The target is the DUF7882 domain-containing protein from Leifsonia xyli, and the sequence used here may be only one domain of it.

Target sequence: MGTLQIGSTARIELDDMELEQLRVAMGVKLRCREMFAVSWTEQTQRGASEQSVLVGPGQPLLFSFDSCERPKTDRARVGELLGAASTLSGMRIETSPKPVRRSTRTDVGAAR

The binder is a nanobody, a single antibody domain that reaches its target mainly through three loops, CDR1, CDR2 and CDR3. Both chains are numbered sequentially from their first residue.

Starting design: EVQLVESGGGLVQTGDSLRLSCAASGSISSFDMMAWFRQAPGKQRELVARVYLGYGALYADFAKVRFTISRDTAKQTVYLQMSSLRPEDTAVYYCAVSRRSELYWGQGTQVTVSS

Here is the predicted structure of the unmutated complex.
Amino acid sequence: MGTLQIGSTARIELDDMELEQLRVAMGVKLRCREMFAVSWTEQTQRGASEQSVLVGPGQPLLFSFDSCERPKTDRARVGELLGAASTLSGMRIETSPKPVRRSTRTDVGAAR
Amino acid sequence: EVQLVESGGGLVQTGDSLRLSCAASGSISSFDMMAWFRQAPGKQRELVARVYLGYGALYADFAKVRFTISRDTAKQTVYLQMSSLRPEDTAVYYCAVSRRSELYWGQGTQVTVSS
Repeated sequence: MGTLQIGSTARIELDDMELEQLRVAMGVKLRCREMFAVSWTEQTQRGASEQSVLVGPGQPLLFSFDSCERPKTDRARVGELLGAASTLSGMRIETSPKPVRRSTRTDVGAAR
Repeated sequence: EVQLVESGGGLVQTGDSLRLSCAASGSISSFDMMAWFRQAPGKQRELVARVYLGYGALYADFAKVRFTISRDTAKQTVYLQMSSLRPEDTAVYYCAVSRRSELYWGQGTQVTVSS
């Protein structure tokens, strides 16, 4: 899991692949000096909570990747994010599905 | 330092087609983004169509079927092809481009669609 940090306002965990697409799409918007919304669903004690933040030029963004390898850019996904930025909800962050099961399945060789 | 000149607006009837042109000073291959916006009287300016360098065109919902953004790099011109025009399309249409993190606007061209 990688991390997107938006100023001091939000810290979102997501897989490295989606994080790279967001990095590219946000870069395109900010290079053009555009403001845009970013939204995601966050799990809380009371269930799912909708989160939204407005991102603009000059705001620090930190993209922290979990893997040493840089994920590939998926141009179709970046295009979707750029299109979504024109909407009220803005760029929708797709978080990794959380395992809900209390499974005893163990992955062999979970290396860091 | 980028100058934009729109043309092609005018008075047309419902159902007509119209092509707007935006002539740019300098090379349009260097633009990060090219777009058309419109503003009807008493309303906020709204996006019609946008192209980011390296990506496909993006359209507002009202424009997805009826309007097409394109460009001609030989003529340094950005186009908006509008078809099936309706009275609610009446607005001043503005060309906008971004280069090196600077946004440039044209002065606009009036489009008026009568019943």

All the structures and outcomes described here are computed, not measured: a model predicts each complex, and the effect of a sequence change is inferred from how favorable it judges the interface. Whether any of these designs really binds is unknown.

In the starting model, the nanobody sits on two helical stretches of the target and a neighboring loop. The target offers nonpolar side chains, V28, V78 and L82 among them, surrounded by the basic residues K29, R31, R33 and R75, with one acid, E34. From CDR1, binder D32 forms a salt bridge with target R31. In CDR2, R50 pairs with E34 although K29 is close by, Y52 and Y55 lie against the nonpolar patch, L58 touches L82 and G83, and the backbone of G54 hydrogen-bonds to R75. In CDR3, S98 rests on C32, and S101 engages R31 and R33.

The first candidate makes two replacements, Y to N at position 52 and S to L at position 98. Y52 touches target V28, C32, E34 and L82 and hydrogen-bonds to K29 and E34, while S98 rests on C32. The pair is predicted to bind far more weakly, and the working design stays as it is. The model finds no settled placement for either new side chain. One likely factor is that N52 is too small and polar to replace the broad contact of a tyrosine, though L98 may share the blame.

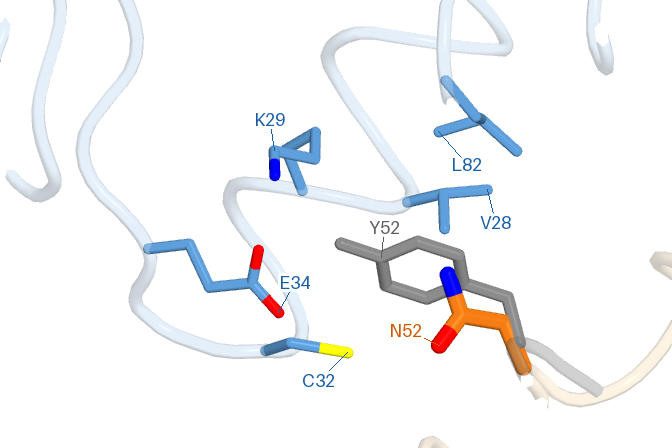
Y to N at position 52, laid onto the earlier design's pose, with the old side chain in gray, the new one in orange and target residues V28, K29, C32, E34 and L82 in blue. In every panel, a dashed line is a polar contact in that particular model; the description keeps to bonds found in a majority of the models.

Next come Y to S at position 55 and E to W at position 102. Y55 lies against target V78 and L82; E102 only grazes R33. This candidate comes out far behind in the prediction, so neither replacement is kept. No reliable contacts can be read for S55 or W102. Serine probably gives up most of the nonpolar surface that Y55 offers, but the pair does not show how much W102 contributes.

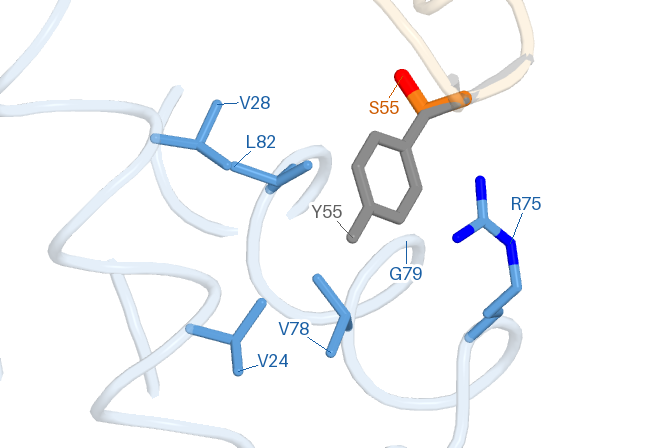
Y to S at position 55, laid onto the earlier design's pose, beside target residues V24, V28, R75, V78, G79 and L82.

A single replacement follows, M to Q at position 33 in CDR1, where the methionine makes only slight contact with target C32 and E34. The modelled interaction gets much weaker, and M33 stays. Q33 has no dependable position in the prediction. So small a contact does not explain so large a drop, and the cause remains open.

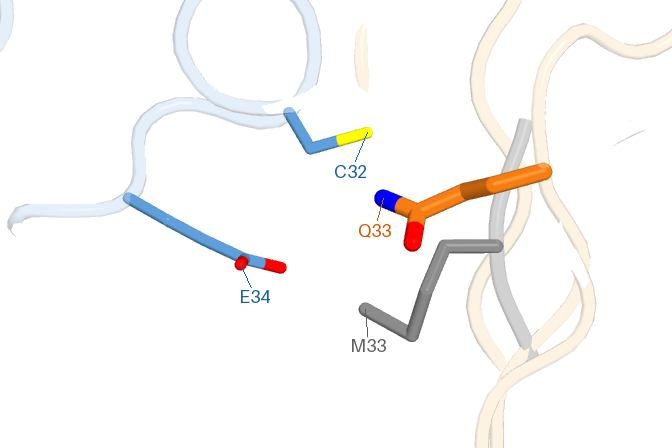
M to Q at position 33, with target residues C32 and E34.

Position 55 is then changed alone, from Y to R. The tyrosine still rests against target V78 and L82. The candidate ranks far lower, and the working design is unchanged. R55 is not placed with any confidence. Here the loss belongs to one replacement, and a plausible reason is that a charged side chain suits these nonpolar neighbors poorly.

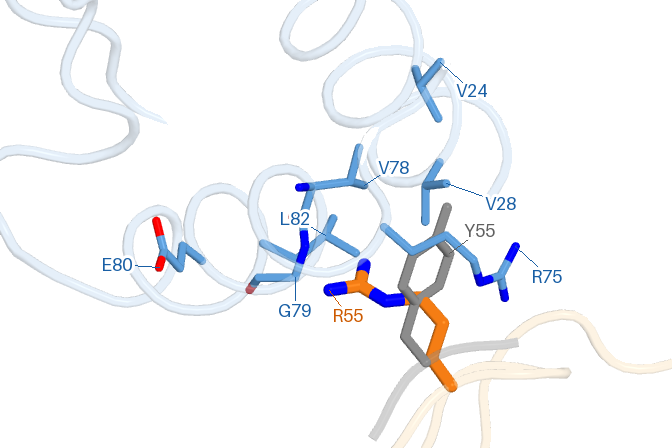
Y to R at position 55, laid onto the earlier design's pose, with target residues V24, V28, R75, V78, G79, E80 and L82.

Both CDR2 tyrosines change in the next candidate, Y to H at position 52 and Y to F at position 55. Y52 spans V28, C32, E34 and L82 and hydrogen-bonds to K29 and E34; Y55 covers V78 and L82. By the model, this version is much less likely to bind, and both tyrosines remain. Neither new side chain settles. Phenylalanine keeps the aromatic ring and loses only the hydroxyl, so the smaller, more polar H52 may matter more, but the pair cannot separate them.

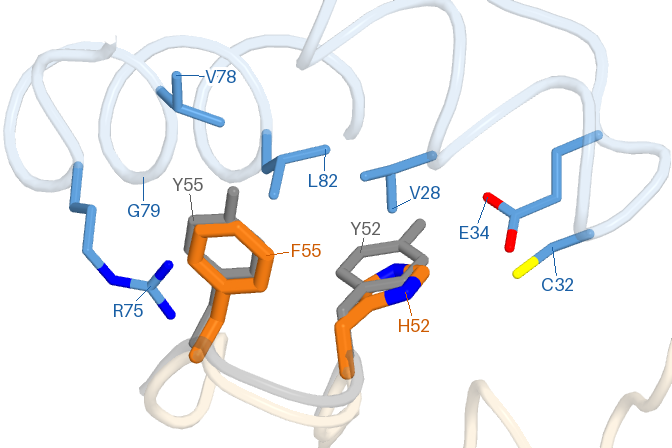
Y to H at position 52 and Y to F at position 55, laid onto the earlier design's pose, near target residues V28, C32, E34, R75, V78, G79 and L82.

Now D becomes Y at position 32 and L becomes Q at position 58. D32 forms a salt bridge with target R31, and L58 touches L82 and G83. The candidate is predicted to bind more weakly, a plain loss, and is set aside. The new contacts are too uncertain to read. Tyrosine has no negative charge to offer R31 and glutamine is more polar than leucine, so either change could contribute.

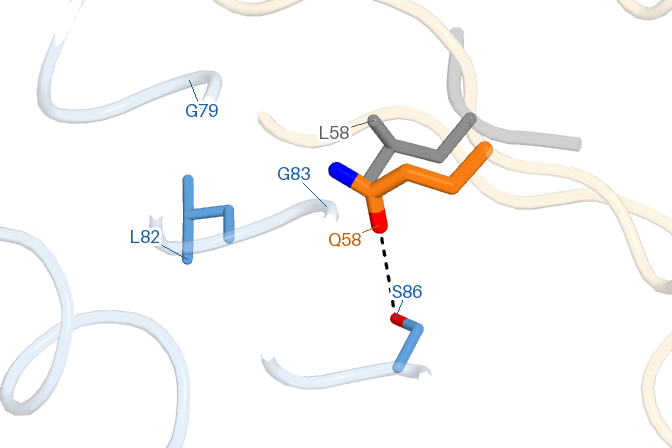
L to Q at position 58, with target residues G79, L82, G83 and S86.

Position 52 is next tested by itself, Y to R, replacing the tyrosine that touches V28, C32, E34 and L82 and hydrogen-bonds to K29 and E34. The prediction puts this candidate far behind, and Y52 stays. R52 finds no stable place in the model. Arginine could in principle pair with E34, but it lacks an aromatic ring and brings positive charge near K29, which may explain the loss.

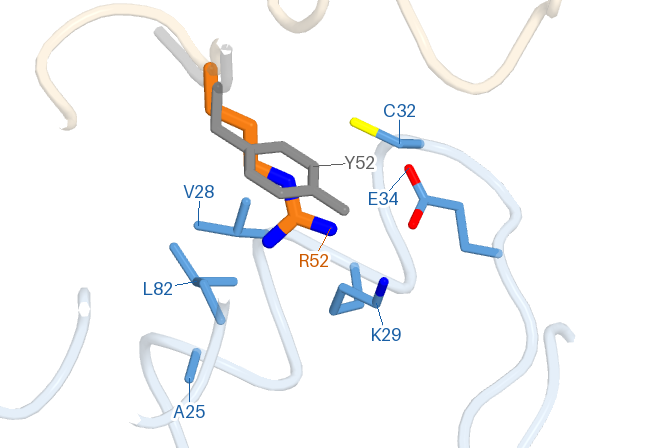
Y to R at position 52, laid onto the earlier design's pose, with target residues A25, V28, K29, C32, E34 and L82.

Another pair joins Y to A at position 52 with S to N at position 101. Y52 has the same broad contacts as before. The side chain of S101 hydrogen-bonds to the backbone of target R31, its own backbone hydrogen-bonds to R33, and the residue rests against R33. The modelled interaction becomes far weaker, and nothing is carried forward. Neither replacement is placed clearly. Alanine removes both the ring and the polar group of Y52, a likely cost, while the share due to N101 is unknown.

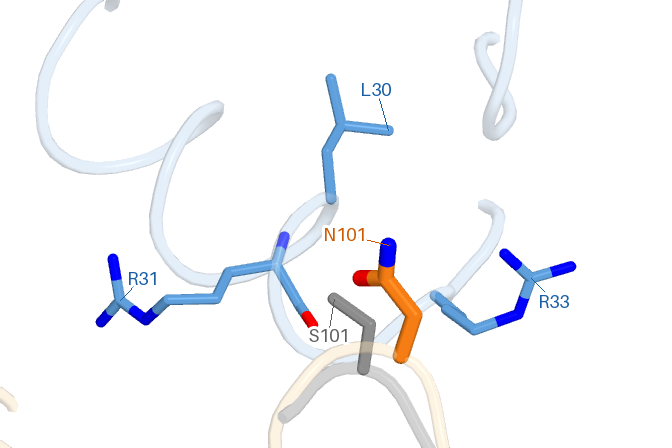
S to N at position 101, laid onto the earlier design's pose, near target residues L30, R31 and R33.

The next candidate has G to E at position 54 and R to S at position 100. G54 hydrogen-bonds through its backbone to target R75, whereas R100 has no lasting contact with the target. It ranks far lower, so both original residues stay. The model gives no trustworthy contacts for E54 or S100. An acid facing R75 looks suitable by charge, so the contacts do not explain this result.

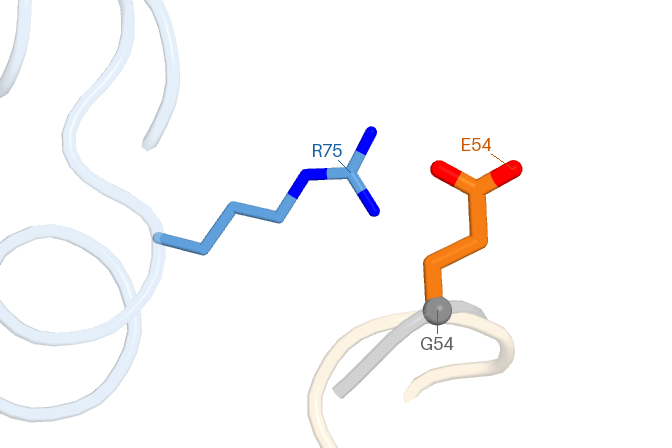
G to E at position 54, beside target residue R75.

Y to Q at position 55 is paired with S to T at position 101. Y55 lies on V78 and L82, and S101 holds its hydrogen bonds to R31 and R33. This candidate is predicted to bind far more weakly, and the working design remains. Both new residues lack a settled position. Glutamine is probably too polar for the patch under Y55; T101 resembles serine more closely, but its effect is not isolated.

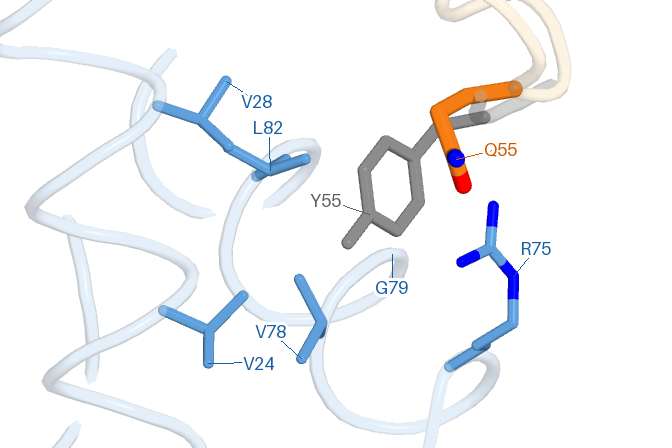
Y to Q at position 55, laid onto the earlier design's pose, with target residues V24, V28, R75, V78, G79 and L82.

In CDR3, L is replaced by R at position 103, where the leucine has no lasting contact with the target. The candidate comes out ahead in the prediction, a plain gain, and R103 joins the working design. The new arginine forms a salt bridge with target E34. Since this is the only replacement, the gain is its own, and the pairing of opposite charges is the likely reason.

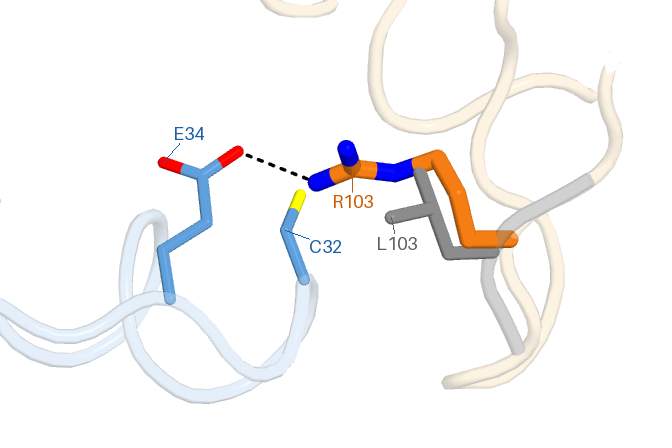
L to R at position 103, with target residues C32 and E34.

On this updated design, R becomes S at position 50 and Y becomes T at position 55. R50 forms a salt bridge with E34 while sitting near K29, and Y55 now touches R75 as well as V78 and L82. The model rates this version much less likely to bind, and neither replacement is kept. No new contacts emerge clearly. S50 cannot form the salt bridge and T55 has no aromatic ring, so both losses may count.

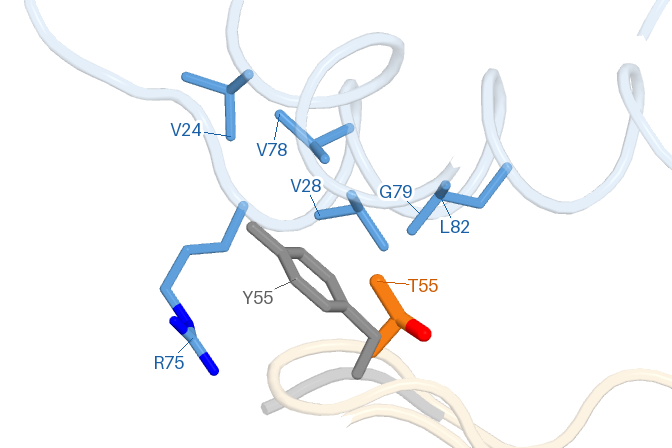
Y to T at position 55, laid onto the earlier design's pose, near target residues V24, V28, R75, V78, G79 and L82.

Two arginines are then introduced, D to R at position 32 and S to R at position 101. D32 pairs with target R31; the side chain of S101 hydrogen-bonds to the backbone of R31, and the residue rests against R33. The candidate ranks plainly lower, and D32 and S101 stay. This time the contacts are readable: R32 lies against R31 and C32, and R101 against R33. Repulsion between like charges at both places is a reasonable explanation.

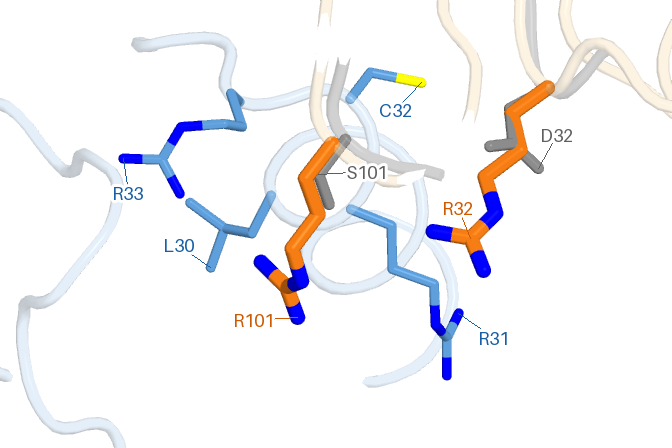
D to R at position 32 and S to R at position 101, with target residues L30, R31, C32 and R33.

The arginine at position 101 returns, now beside G to S at position 54. G54 offers its backbone hydrogen bond to R75, and S101 engages R31 and R33 as before. The modelled interaction gets much weaker, so the working design does not change. S54 keeps the backbone bond and adds another hydrogen bond to R75, while R101 lies against R31 and R33, and L58 loses touch with L82. Positive charge beside two target arginines may hurt, but the pair leaves that unproven.

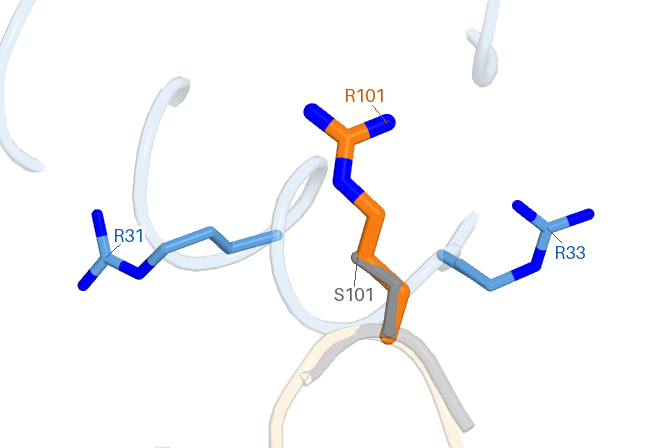
S to R at position 101, with target residues R31 and R33.

M to V at position 34 now comes together with G to D at position 54. M34 has no lasting contact with the target; G54 hydrogen-bonds through its backbone to R75. The prediction places this candidate plainly ahead, and both replacements are carried forward. D54 keeps the backbone bond and adds a salt bridge with R75, V34 still makes no direct contact, Y52 gains contact with K29, and the backbones of S101 and R31 become hydrogen-bonded. L58 loses L82 here too. The new salt bridge is a likely contributor, though V34 could help indirectly.

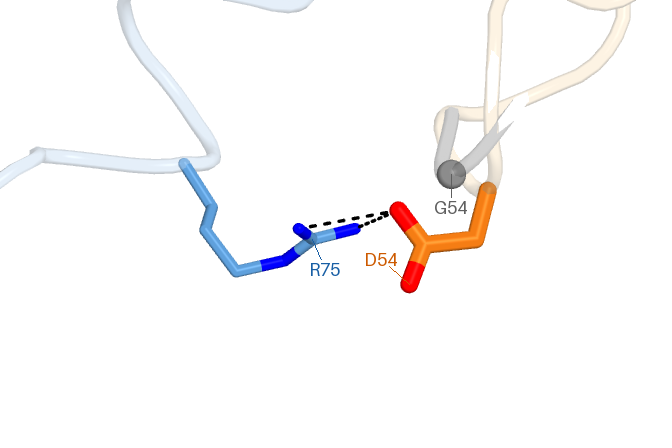
G to D at position 54, beside target residue R75.

Y to S at position 55 is tried again, this time alone on the updated design, where Y55 touches R75, V78 and L82. The candidate is predicted to bind far more weakly, and the tyrosine stays. S55 has no dependable placement. With no second replacement to blame, the loss fits the idea that this spot needs a large aromatic surface.

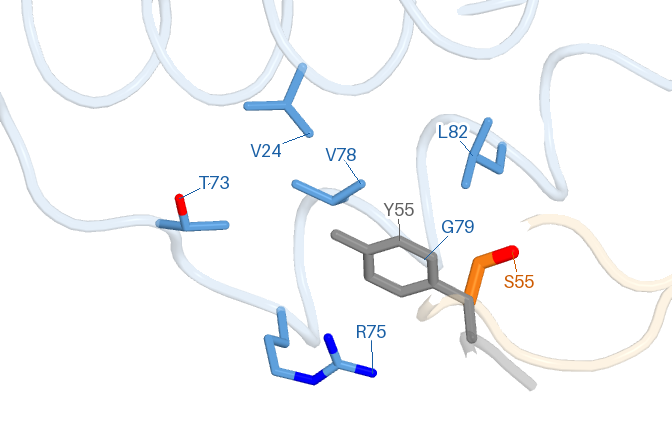
Y to S at position 55, laid onto the earlier design's pose, near target residues V24, T73, R75, V78, G79 and L82.

M to Q at position 33 also returns, now with S to L at position 101. M33 grazes C32 and E34; S101 hydrogen-bonds to the backbone of R31 through both its side chain and its backbone, and rests against R33. This version ranks plainly higher, and Q33 and L101 enter the working design. Q33 hydrogen-bonds to E34, while L101 lies against R31 and R33 and makes a backbone hydrogen bond to R33. These contacts may both help. Q33 fell far behind when tried alone on the starting design, so its value seems to depend on its surroundings.

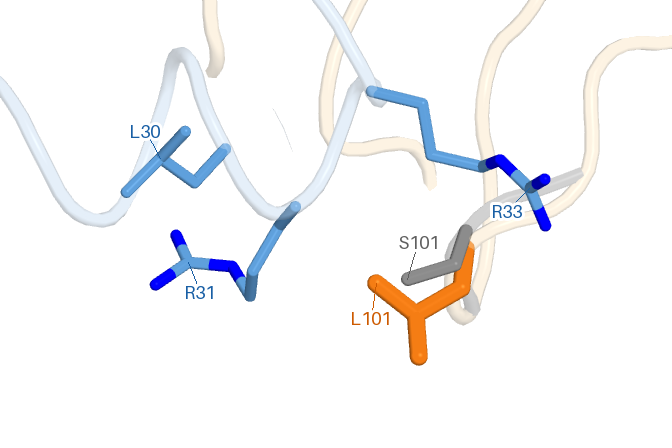
S to L at position 101, with target residues L30, R31 and R33.

The following candidate changes Y to H at position 55 and L to W at position 101. Y55 touches R75, V78 and L82, and L101 has the contacts with R31 and R33 just described. It comes out far behind in the prediction, and the working design keeps both residues. Neither histidine nor tryptophan settles. H55 is smaller and more polar than tyrosine, a possible cause, while W101 may simply be too bulky.

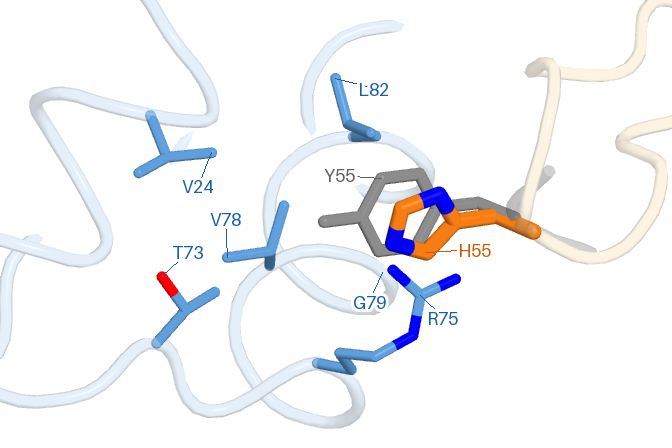
Y to H at position 55, laid onto the earlier design's pose, with target residues V24, T73, R75, V78, G79 and L82.

The last candidate replaces S with P at position 98 and L with S at position 101. S98 rests on C32, and L101 lies against R31 and R33. The modelled interaction is far weaker, so neither replacement is adopted. No firm contacts appear for P98 or S101. Serine gives up the nonpolar surface of L101, but the starting design also had serine there, so the rigid proline may be the larger problem; the pair cannot settle it.

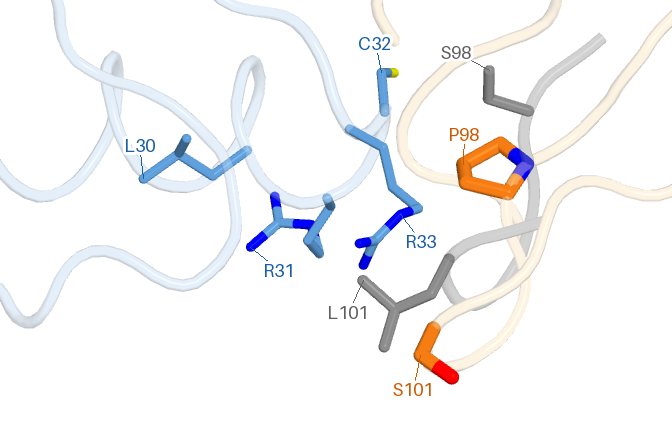
S to P at position 98 and L to S at position 101, near target residues L30, R31, C32 and R33.

The best design overall is therefore the one carrying Q33, V34, D54, L101 and R103, and it is predicted to bind far more tightly than the starting design.

Final design: EVQLVESGGGLVQTGDSLRLSCAASGSISSFDQVAWFRQAPGKQRELVARVYLDYGALYADFAKVRFTISRDTAKQTVYLQMSSLRPEDTAVYYCAVSRRLERYWGQGTQVTVSS

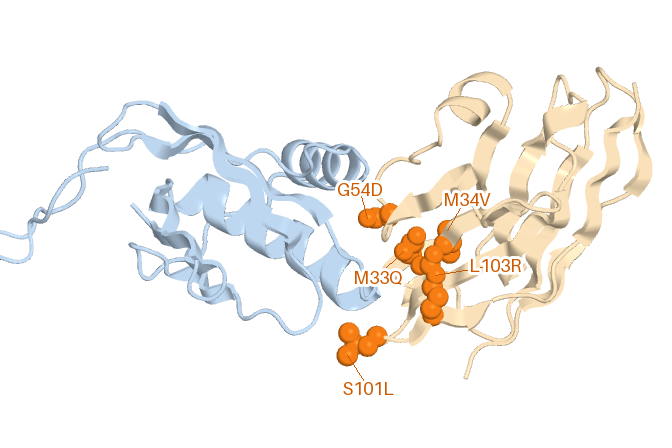
The whole final complex, with the target in pale blue, the binder in pale orange and the side chains that differ from the start as orange spheres.

What the predictions favor on this target is a nonpolar, aromatic center ringed by well-matched charges. Tyrosine at position 55, over V78 and L82, is the clearest requirement: serine and arginine each fail there alone, and every other replacement falls far behind in company, although phenylalanine was never tested by itself. Tyrosine at position 52 looks similarly important, with arginine failing alone and asparagine, histidine and alanine failing in pairs.

Around that center, charge should oppose charge. Arginine at position 103 has the best-supported gain, through E34, and R50 appears to serve the same acid. Aspartate at position 54 suits R75 in the model, but glutamate there came with a large loss in another pair, so an acid of any length is not assured. Aspartate at position 32 seems right for R31, since tyrosine and arginine both rank lower there in pairs.

Leucine at position 101 is favored together with glutamine at position 33, and glutamine is not a safe choice in every background. Serine at position 98 and leucine at position 58 are best left alone, on thinner evidence. The things to avoid are small, polar or charged substitutes for the two tyrosines, and added positive charge facing R31 and R33.